A tryptophan on one of the target's helices, close to a tyrosine, marks the site examined here on FlgN, a flagellar biosynthesis protein from Sphingomonadaceae. The binder was a 70-residue minibinder with three helices. Nothing was measured in the laboratory: every structure and binding effect is a computational prediction.

Target sequence: MIAELSRLMTEQQIEIARGQVEINRQTQAMNLLKDRTALKEELFAAIKAREDEITFLGDPYGDHKPEALYALWKVENKAKVFFGEDVQSLVMKIGEQLKRRNDILMKIRHPKQKGDISMNDEATAAYSAIVELKDELGFAIDRYSSMGHIRMLD

Starting binder: HRRRRRLSPEELARIRAALERMLDEAERDGDGDDAEAFLEFLMRRAEDDGDDDYYELIEDVLSEWRRERQ

Structure prediction before any mutation:
């Protein structure tokens, strides 16, 4: 009687503990999904801010105007924590193309270079690469969030 | 191999003001350590690019910033 009651109470306590572990796991997974979604939005906003700075402000100071670059640098560092190397590599490639485009636009806007049509083509190529890389980035991030499996560190 | 064009005094002043504004906002937001690391990143990038004017500007701004944070 007493030994059987003690066994039943132990089995109930184990089942309660298993339920609490599962709830904690689900809560952690939901928090990670929220953090990744927020980071995705922040990352694309930082990229757009840098793109706009390069394109619309006519900024000859590309690497010399730090506010959008600082925001992107911070979000890139966060991405190393929340996503795998494939996302980090894509963010780095976008940064390289943003720098490339800015350097080309600074040359085009310099007084002595006007008339070099190949630089306009190069600036367009950098823009097109950024568009393609942003699409790839969105896909890579969404695989972390929507597939439910961990393609972690291939 | 490739050198960046020299920055005019007006350009340097505008860039300095932008860096100082960014640092002031970062200090108010509690981001001071990250902003310091970022300026160190910019100095390395300026050095790699051979942009001596930008490197010296960032170094000056960072030195003043560190002194003010004491």
């Amino acid at each position: 009687m007493i030994a059987e009651l003690s066994r039943l109470m132990t089995e109930q306590q184990i089942e309660i503990a298993r339920g609490q572990v599962e709830i904690n796991r689900q809560t952690q997974a939901m928090n990670l999904l929220k953090d990744r979604t927020a980071l995705k939005e922040e990352l694309f906003a930082a990229i757009k801010a840098r793109e706009d700075e390069i394109t619309f402000l006519g900024d000859p100071y590309g690497d010399h105007k730090p506010e959008a670059l600082y925001a992107l640098w911070k979000v890139e560092n966060k991405a190393k924590v929340f996503f795998g190397e494939d996302v980090q590599s894509l963010v780095m490639k976008i940064g390289e193309q943003l720098k490339r485009r800015n350097d080309i636009l600074m040359k085009i806007r310099h007084p002595k270079q006007k008339g070099d049509i190949s630089m306009n083509d190069e600036a367009t190529a950098a823009y097109s690469a950024i568009v393609e890389l942003k699409d790839e980035l969105g896909f890579a991030i969404d695989r972390y969030s929507s597939m439910g499996h961990i393609r972690m560190l291939d | 191999h490739r050198r960046r064009r020299r920055l005019s005094p007006e350009e340097l002043a505008r860039i300095r003001a932008a860096l100082e504004r960014m640092l002031d906002e970062a200090e108010r937001d509690g981001d001071g350590d990250d902003a310091e690391a970022f300026l160190e990143f910019l100095m390395r990038r300026a050095e790699d690019d051979g942009d001596d004017d930008y490197y010296e500007l960032i170094e000056d701004v960072l030195s003043e910033w560190r002194r003010e944070r004491q």

In the starting model, the binder's second helix laid F38 against target P66, L69, Y70 and W73, while its first helix reached target Y61, H64 and P66. Each trial was compared with the reference, the best design up to that point. Swaps always name binder residues.

## Trial 1: A18S/M22F

Both swaps fell in helix 1, where A18 grazed target P66 and E67, and M22 lay against P66 and Y70. Carrying A18S/M22F, the binder was predicted to bind better and became the reference. S18 brushed target H64 and P66, F22 kept the methionine's partners, and binder D31 gained a hydrogen bond to Y70. A rigid ring plausibly suited the proline and tyrosine, though neither swap was tested alone.

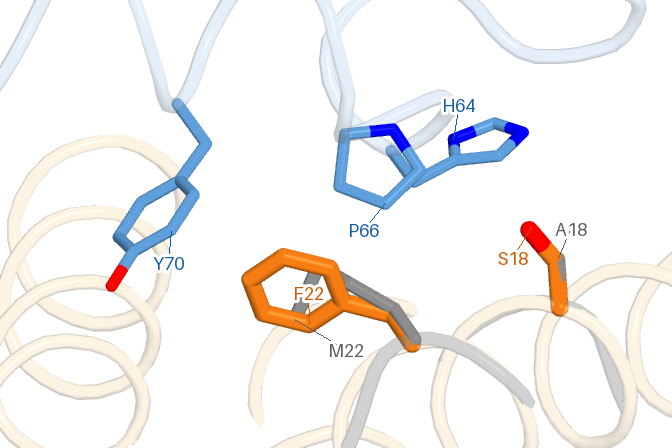
M22F and A18S near target H64, P66 and Y70, with the old binder laid onto the new pose; old side chains are gray, new ones orange and target residues blue. Throughout, dashed lines are the polar contacts of just the one model drawn; the text counts only contacts that most of the models share.

## Trial 2: R14K

R14, in helix 1, had no steady contact in the reference. In the R14K variant, the predicted hold on the target was about the same, and arginine stayed. The lysine leaned on target D63, apparently adding little by exchanging one flexible cation for another.

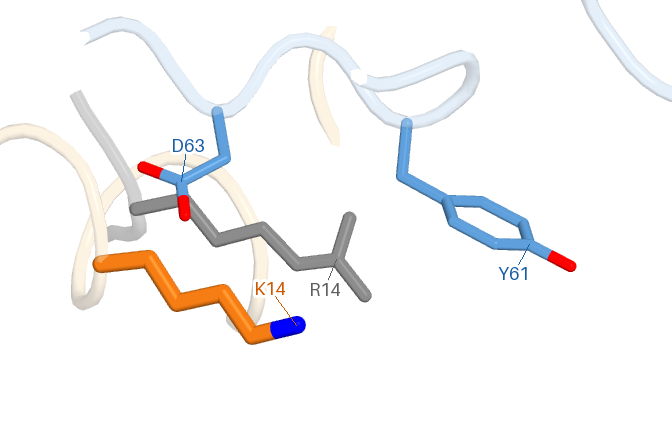
R14K beside target Y61 and D63.

## Trial 3: R4W/E11A/D31R

R4, in the N-terminal loop, paired with target D103 near K99, and E11 in helix 1 rested on Y61. D31 in helix 2 hydrogen-bonded to Y70 and formed a salt bridge with K74. For this binder, R4W/E11A/D31R greatly hindered predicted binding. No reliable pose emerged. An arginine facing target K74 could have turned attraction into repulsion, but the other swaps also removed side chains that made contact.

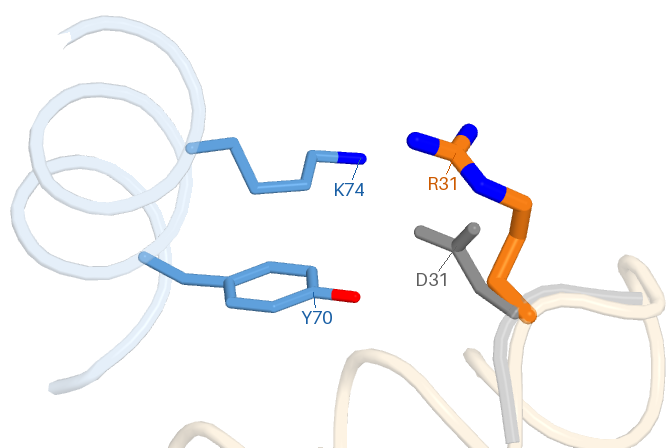
D31R near target Y70 and K74, with the variant laid onto the earlier design's pose.

## Trial 4: F22Y

This swap added a hydroxyl to the ring that sat against target P66 and Y70. According to the structural model, F22Y sharply decreased binding, and the binder could not be placed with confidence. With no contacts to inspect, I can only infer that the hydroxyl lacked room or a polar partner.

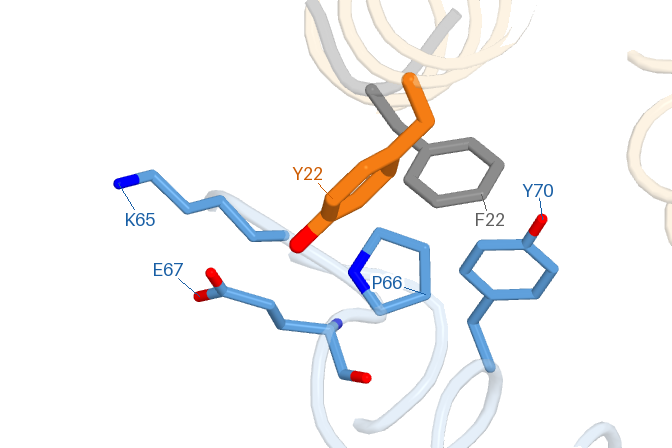
F22Y among target K65, P66, E67 and Y70.

## Trial 5: F41V/R45K/Y54H

In helix 2, F41 touched target W73, and R45 paired with D63 while lying along K99. Y54 in helix 3 rested on D63 and hydrogen-bonded to its backbone. Variant F41V/R45K/Y54H had far lower predicted affinity than the reference, with no dependable pose. Valine may have been too short to reach the tryptophan, though the damage could not be assigned to any one swap.

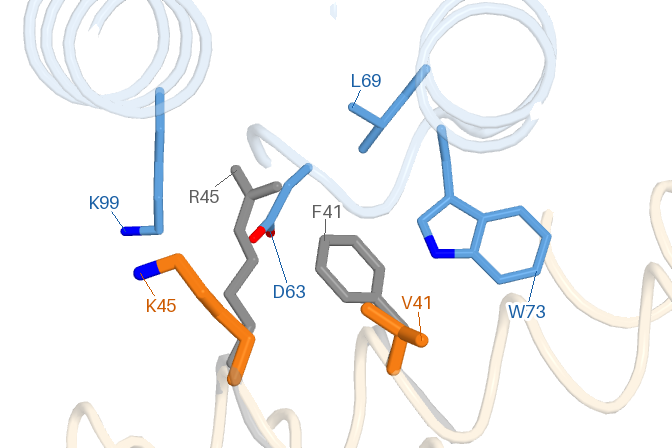
R45K and F41V near target D63, L69, W73 and K99, with the variant laid onto the earlier design's pose.

## Trial 6: D34M

D34, in helix 2, sat against target Y70. D34M brought no real change in predicted binding and was not kept. Methionine reached W73 and K74 as well as Y70, so a wider footprint alone was not enough. Perhaps the extra packing only offset the loss of an acid near the lysine.

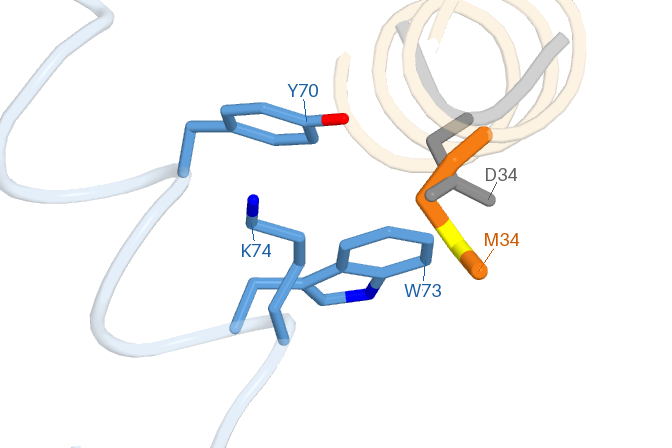
D34M alongside target Y70, W73 and K74.

## Trial 7: F41W

This swap enlarged the helix 2 ring that met target W73. Carrying F41W, the binder improved in predicted binding and became the reference. The indole kept W73 and extended to L69, probably covering nonpolar surface that phenylalanine had left open. As a single swap, it could take the credit.

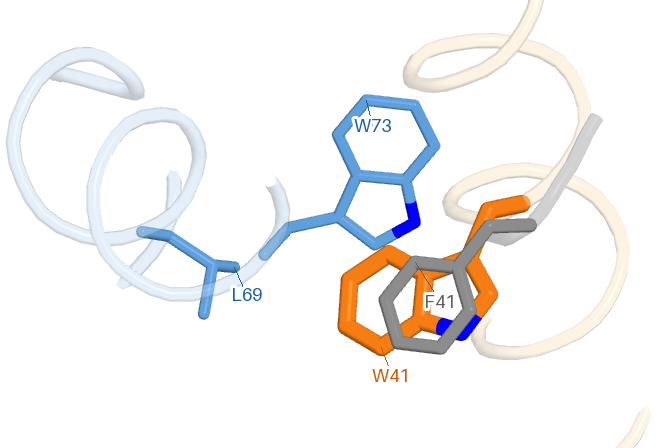
F41W against target L69 and W73.

## Trial 8: F22Q

Here a polar amide replaced the ring against target P66 and Y70. In the F22Q variant, the modelled hold was weaker. Glutamine kept Y70 but lost P66, and binder D31 lost its hydrogen bond to Y70. New contacts from binder L7 and D51 to target H64, and from L19 to P66, did not compensate. As with tyrosine, polarity seemed unwelcome here.

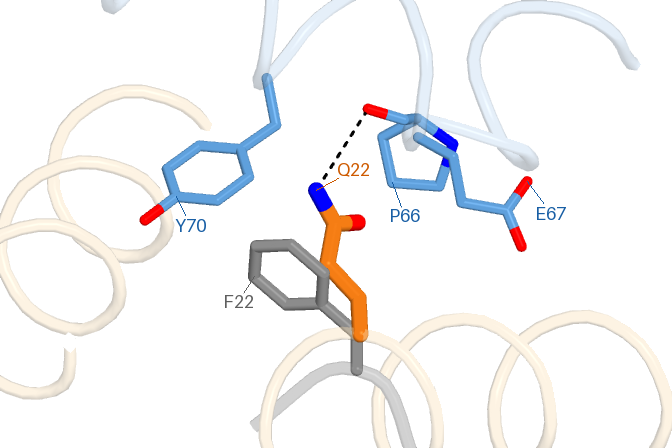
F22Q near target P66, E67 and Y70.

## Trial 9: R5Y/D31K

R5, in the N-terminal loop, leaned on target Y61, while D31 held Y70 and K74. For this binder, R5Y/D31K severely hindered predicted binding and left the pose uncertain. A positive charge at position 31 had again accompanied a collapse, consistent with repulsion from target K74, but again it had not come alone.

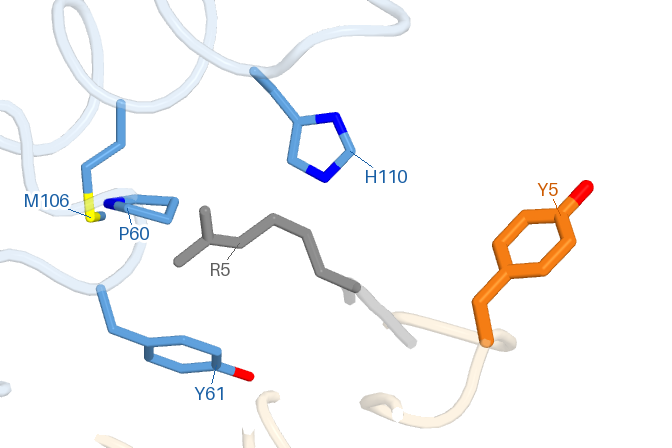
R5Y near target P60, Y61, M106 and H110, with the variant laid onto the earlier design's pose.

## Trial 10: F22I/R45A

F22 covered target P66 and Y70, and R45 paired with D63, lay along K99 and sat near the like charge of target R50. According to the model, F22I/R45A greatly decreased binding. Isoleucine touched P66, E67 and Y70, alanine made no lasting contact, and binder D31 lost both its polar links. Binder R5, L7 and R14 gained contacts elsewhere. A branched side chain may have seated helix 1 differently, though the loss of R45 could also have mattered.

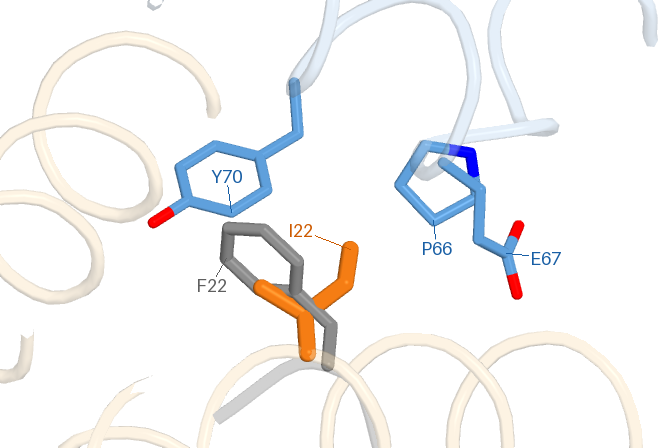
F22I near target P66, E67 and Y70, with the old binder laid onto the new pose.

## Trial 11: D51W/Y54F

D51, in the loop before helix 3, hydrogen-bonded to target Y61, and Y54 lay against Y61 and D63. Variant D51W/Y54F had predicted affinity similar to the reference and was set aside. Both new rings settled on target H64, while binder R4 paired with D103 near K99. One set of contacts seemed to have been traded for another of equal worth.

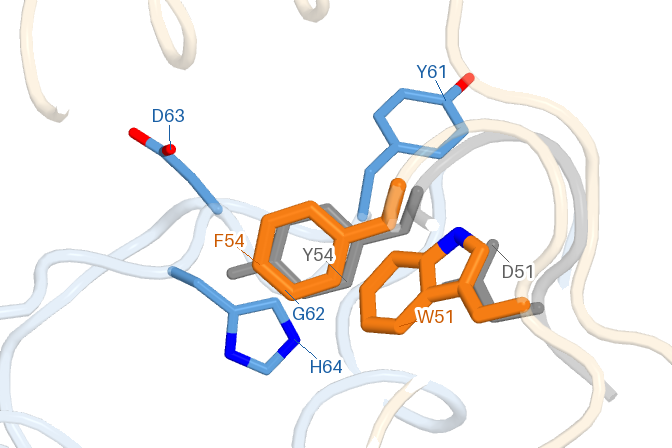
D51W and Y54F beside target Y61, G62, D63 and H64.

## Trial 12: R4M/R45E/I58V

Neither R4 nor I58, in helix 3, had a steady partner in the reference. R45 paired with target D63 but lay close to K99 and R50. R4M/R45E/I58V gave a better predicted binder, which became the reference.

The pose shifted. M4 packed against target K107 and H110, E45 only skimmed Y61 and K99, and V58 stayed off the target. Binder R3 now lay on P60 and Y61 and took over the salt bridge to D63, while I15 left H64. Relief of repulsion at position 45 and new packing by the N-terminal loop were both plausible causes, which this trial could not separate.

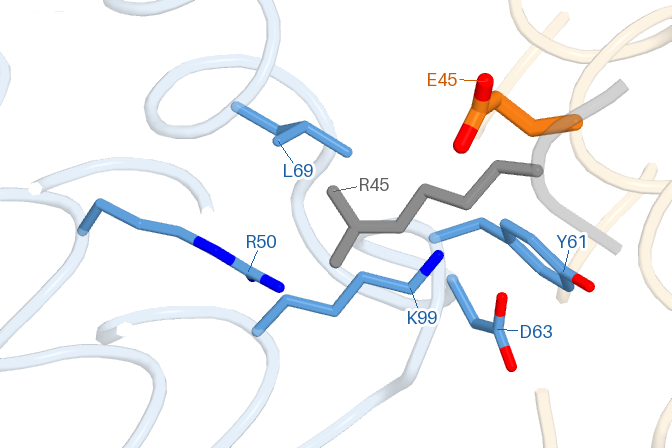
R45E among target R50, Y61, D63, L69 and K99.

## Trial 13: D49T

D49, at the end of helix 2, hydrogen-bonded to target Y61. Carrying D49T, the binder was heavily impaired in predicted binding. Threonine kept that bond, while binder R3 lost P60 and F22 lost E67. These small changes hardly explained so large a drop. The negative charge near target K99, or aspartate's fit at the helix end, may have mattered.

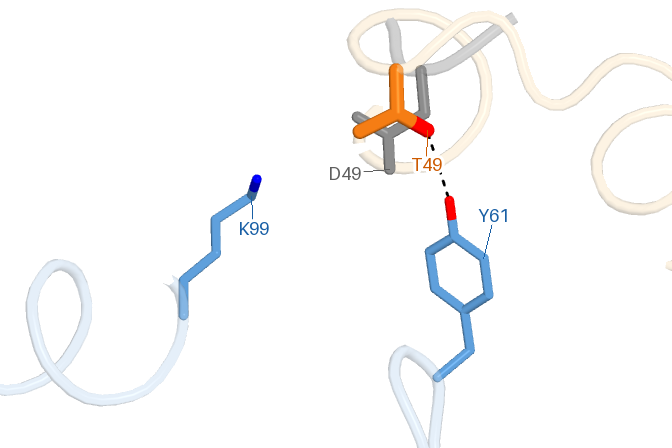
D49T near target Y61 and K99.

## Trial 14: D51V

Loop residue D51 now rested against target Y61. In the D51V variant, the computed hold was weaker. Valine still touched Y61, and binder S18 and Y54 gained packing on H64 and D63 respectively, but R3 lost P60, Y61 and its salt bridge to D63. Since tryptophan had been tolerated here alongside Y54F, the trouble may have been valine's branched shape or the shifted pose, more than the missing charge.

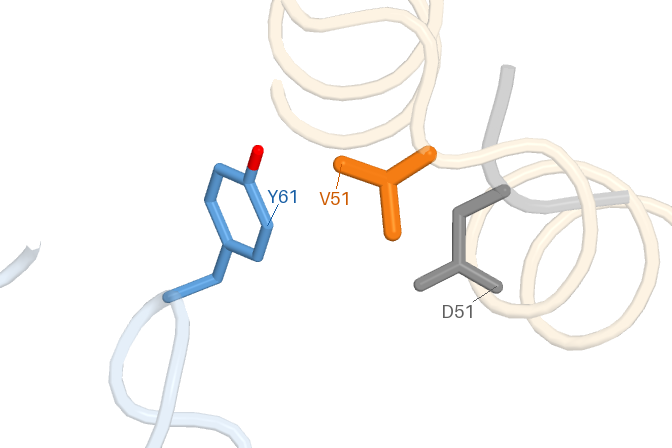
D51V beside target Y61.

## Trial 15: F38L

F38, in the middle of helix 2, contacted target L69, Y70 and W73. For this binder, F38L drastically hindered predicted binding, and no trustworthy pose remained. Leucine is also hydrophobic, so the patch probably required the size and flat face of a ring.

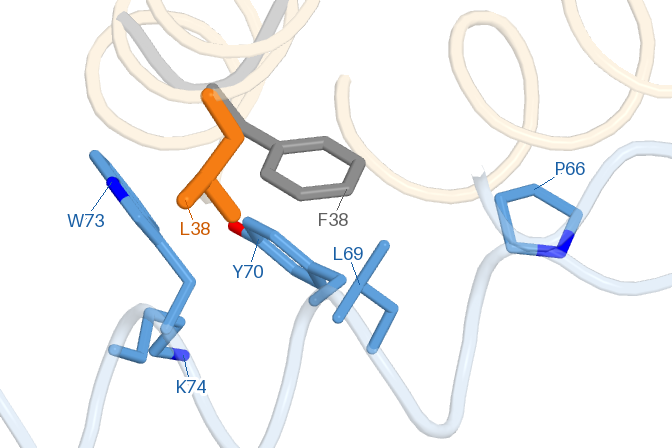
F38L near target P66, L69, Y70, W73 and K74, with the variant laid onto the earlier design's pose.

## Trial 16: M4Y/D31N

M4 lay against target K107 and H110, and D31 bonded to Y70 and K74. According to the model, M4Y/D31N left binding essentially unaffected, and the reference stood. Tyrosine kept only H110, and asparagine merely brushed Y70. Unless Y4 masked a loss, the salt bridge was dispensable, suggesting that position 31 tolerated a neutral residue more readily than a positive one.

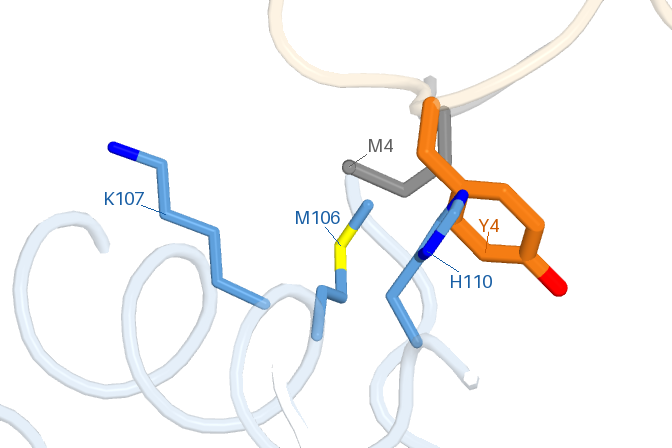
M4Y near target M106, K107 and H110.

## Trial 17: S18N/D34Q/D49Y

S18 hydrogen-bonded to the backbone of target D63 and H64, D34 touched Y70, and D49 bonded to Y61. Variant S18N/D34Q/D49Y had lower predicted affinity. Asparagine packed on D63 and H64 but bonded only to the D63 backbone, and glutamine moved to K74. Y49 grazed Y61, K99 and D103, and binder R3 lost P60. Lost hydrogen bonds offered a likely reason, without singling out one swap.

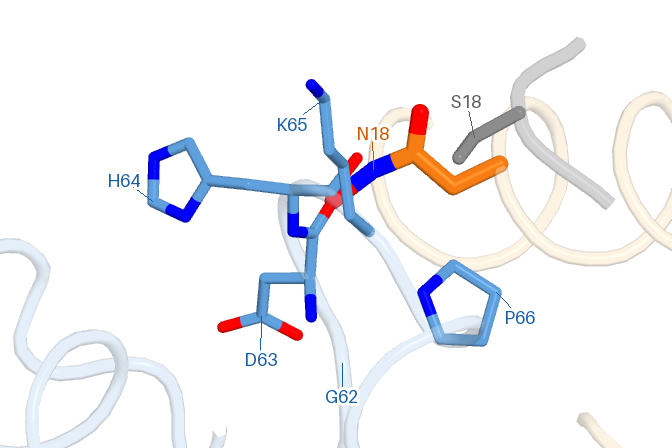
S18N beside target G62, D63, H64, K65 and P66.

## Trial 18: A37K/D49Y

A37, in helix 2, sat against target W73, and D49 bonded to Y61. A37K/D49Y gave a far worse predicted binder. Lysine still touched W73, Y49 packed on Y61 without the hydrogen bond, and binder R3 again lost P60. Every replacement of D49 had accompanied a decline, though a long cation beside the tryptophan may have added to this one.

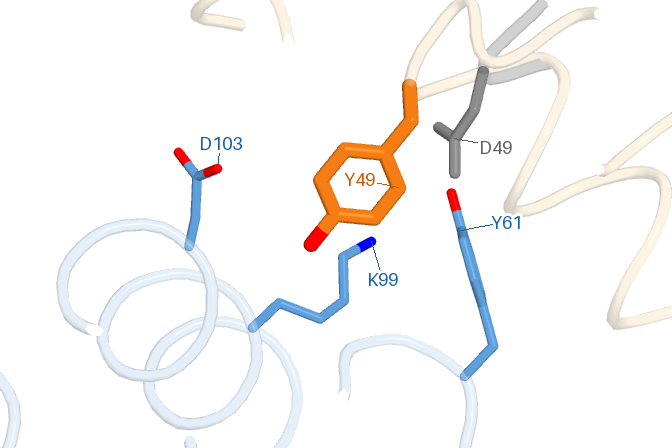
D49Y near target Y61, K99 and D103.

## The resulting design

The best design came from trial 12 and carried R4M/A18S/M22F/F41W/R45E/I58V. Its predicted binding was far better than the starting binder's, and its interface was modelled with confidence.

Final binder: HRRMRRLSPEELARIRASLERFLDEAERDGDGDDAEAFLEWLMREAEDDGDDDYYELVEDVLSEWRRERQ

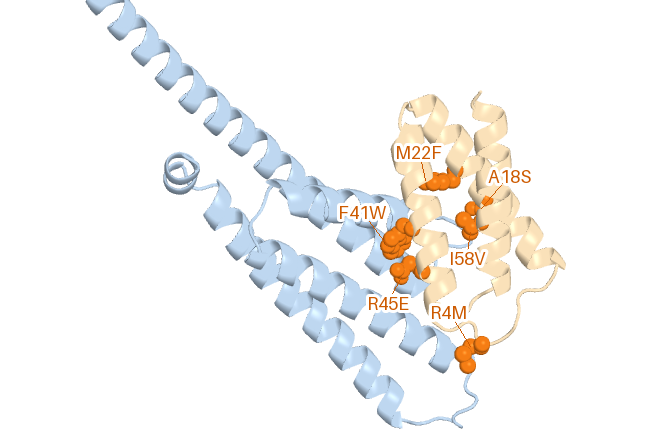
The final complex, with the target pale blue, the binder pale orange and side chains that differ from the start shown as orange spheres.

## What the target wants

The predictions favored aromatic side chains over the patch formed by target P66, L69, Y70 and W73: phenylalanine at binder positions 22 and 38, and tryptophan at 41. Polar replacements at 22 and leucine at 38 were the clearest things to avoid there.

Around that core, they favored aspartate at 49, facing target Y61, and aspartate over valine at 51. The best model also had S18 bonded to the backbone of target D63 and H64, R3 paired with D63, and M4 against K107 and H110, although none was tested in isolation.

On the weaker evidence of combined swaps, the predictions favored an acidic or neutral residue at 31 near target K74, glutamate at 45 near K99, and a small side chain at 37, with positive charge best avoided at all three. Extra contacts from positions 14 and 34 brought no predicted gain.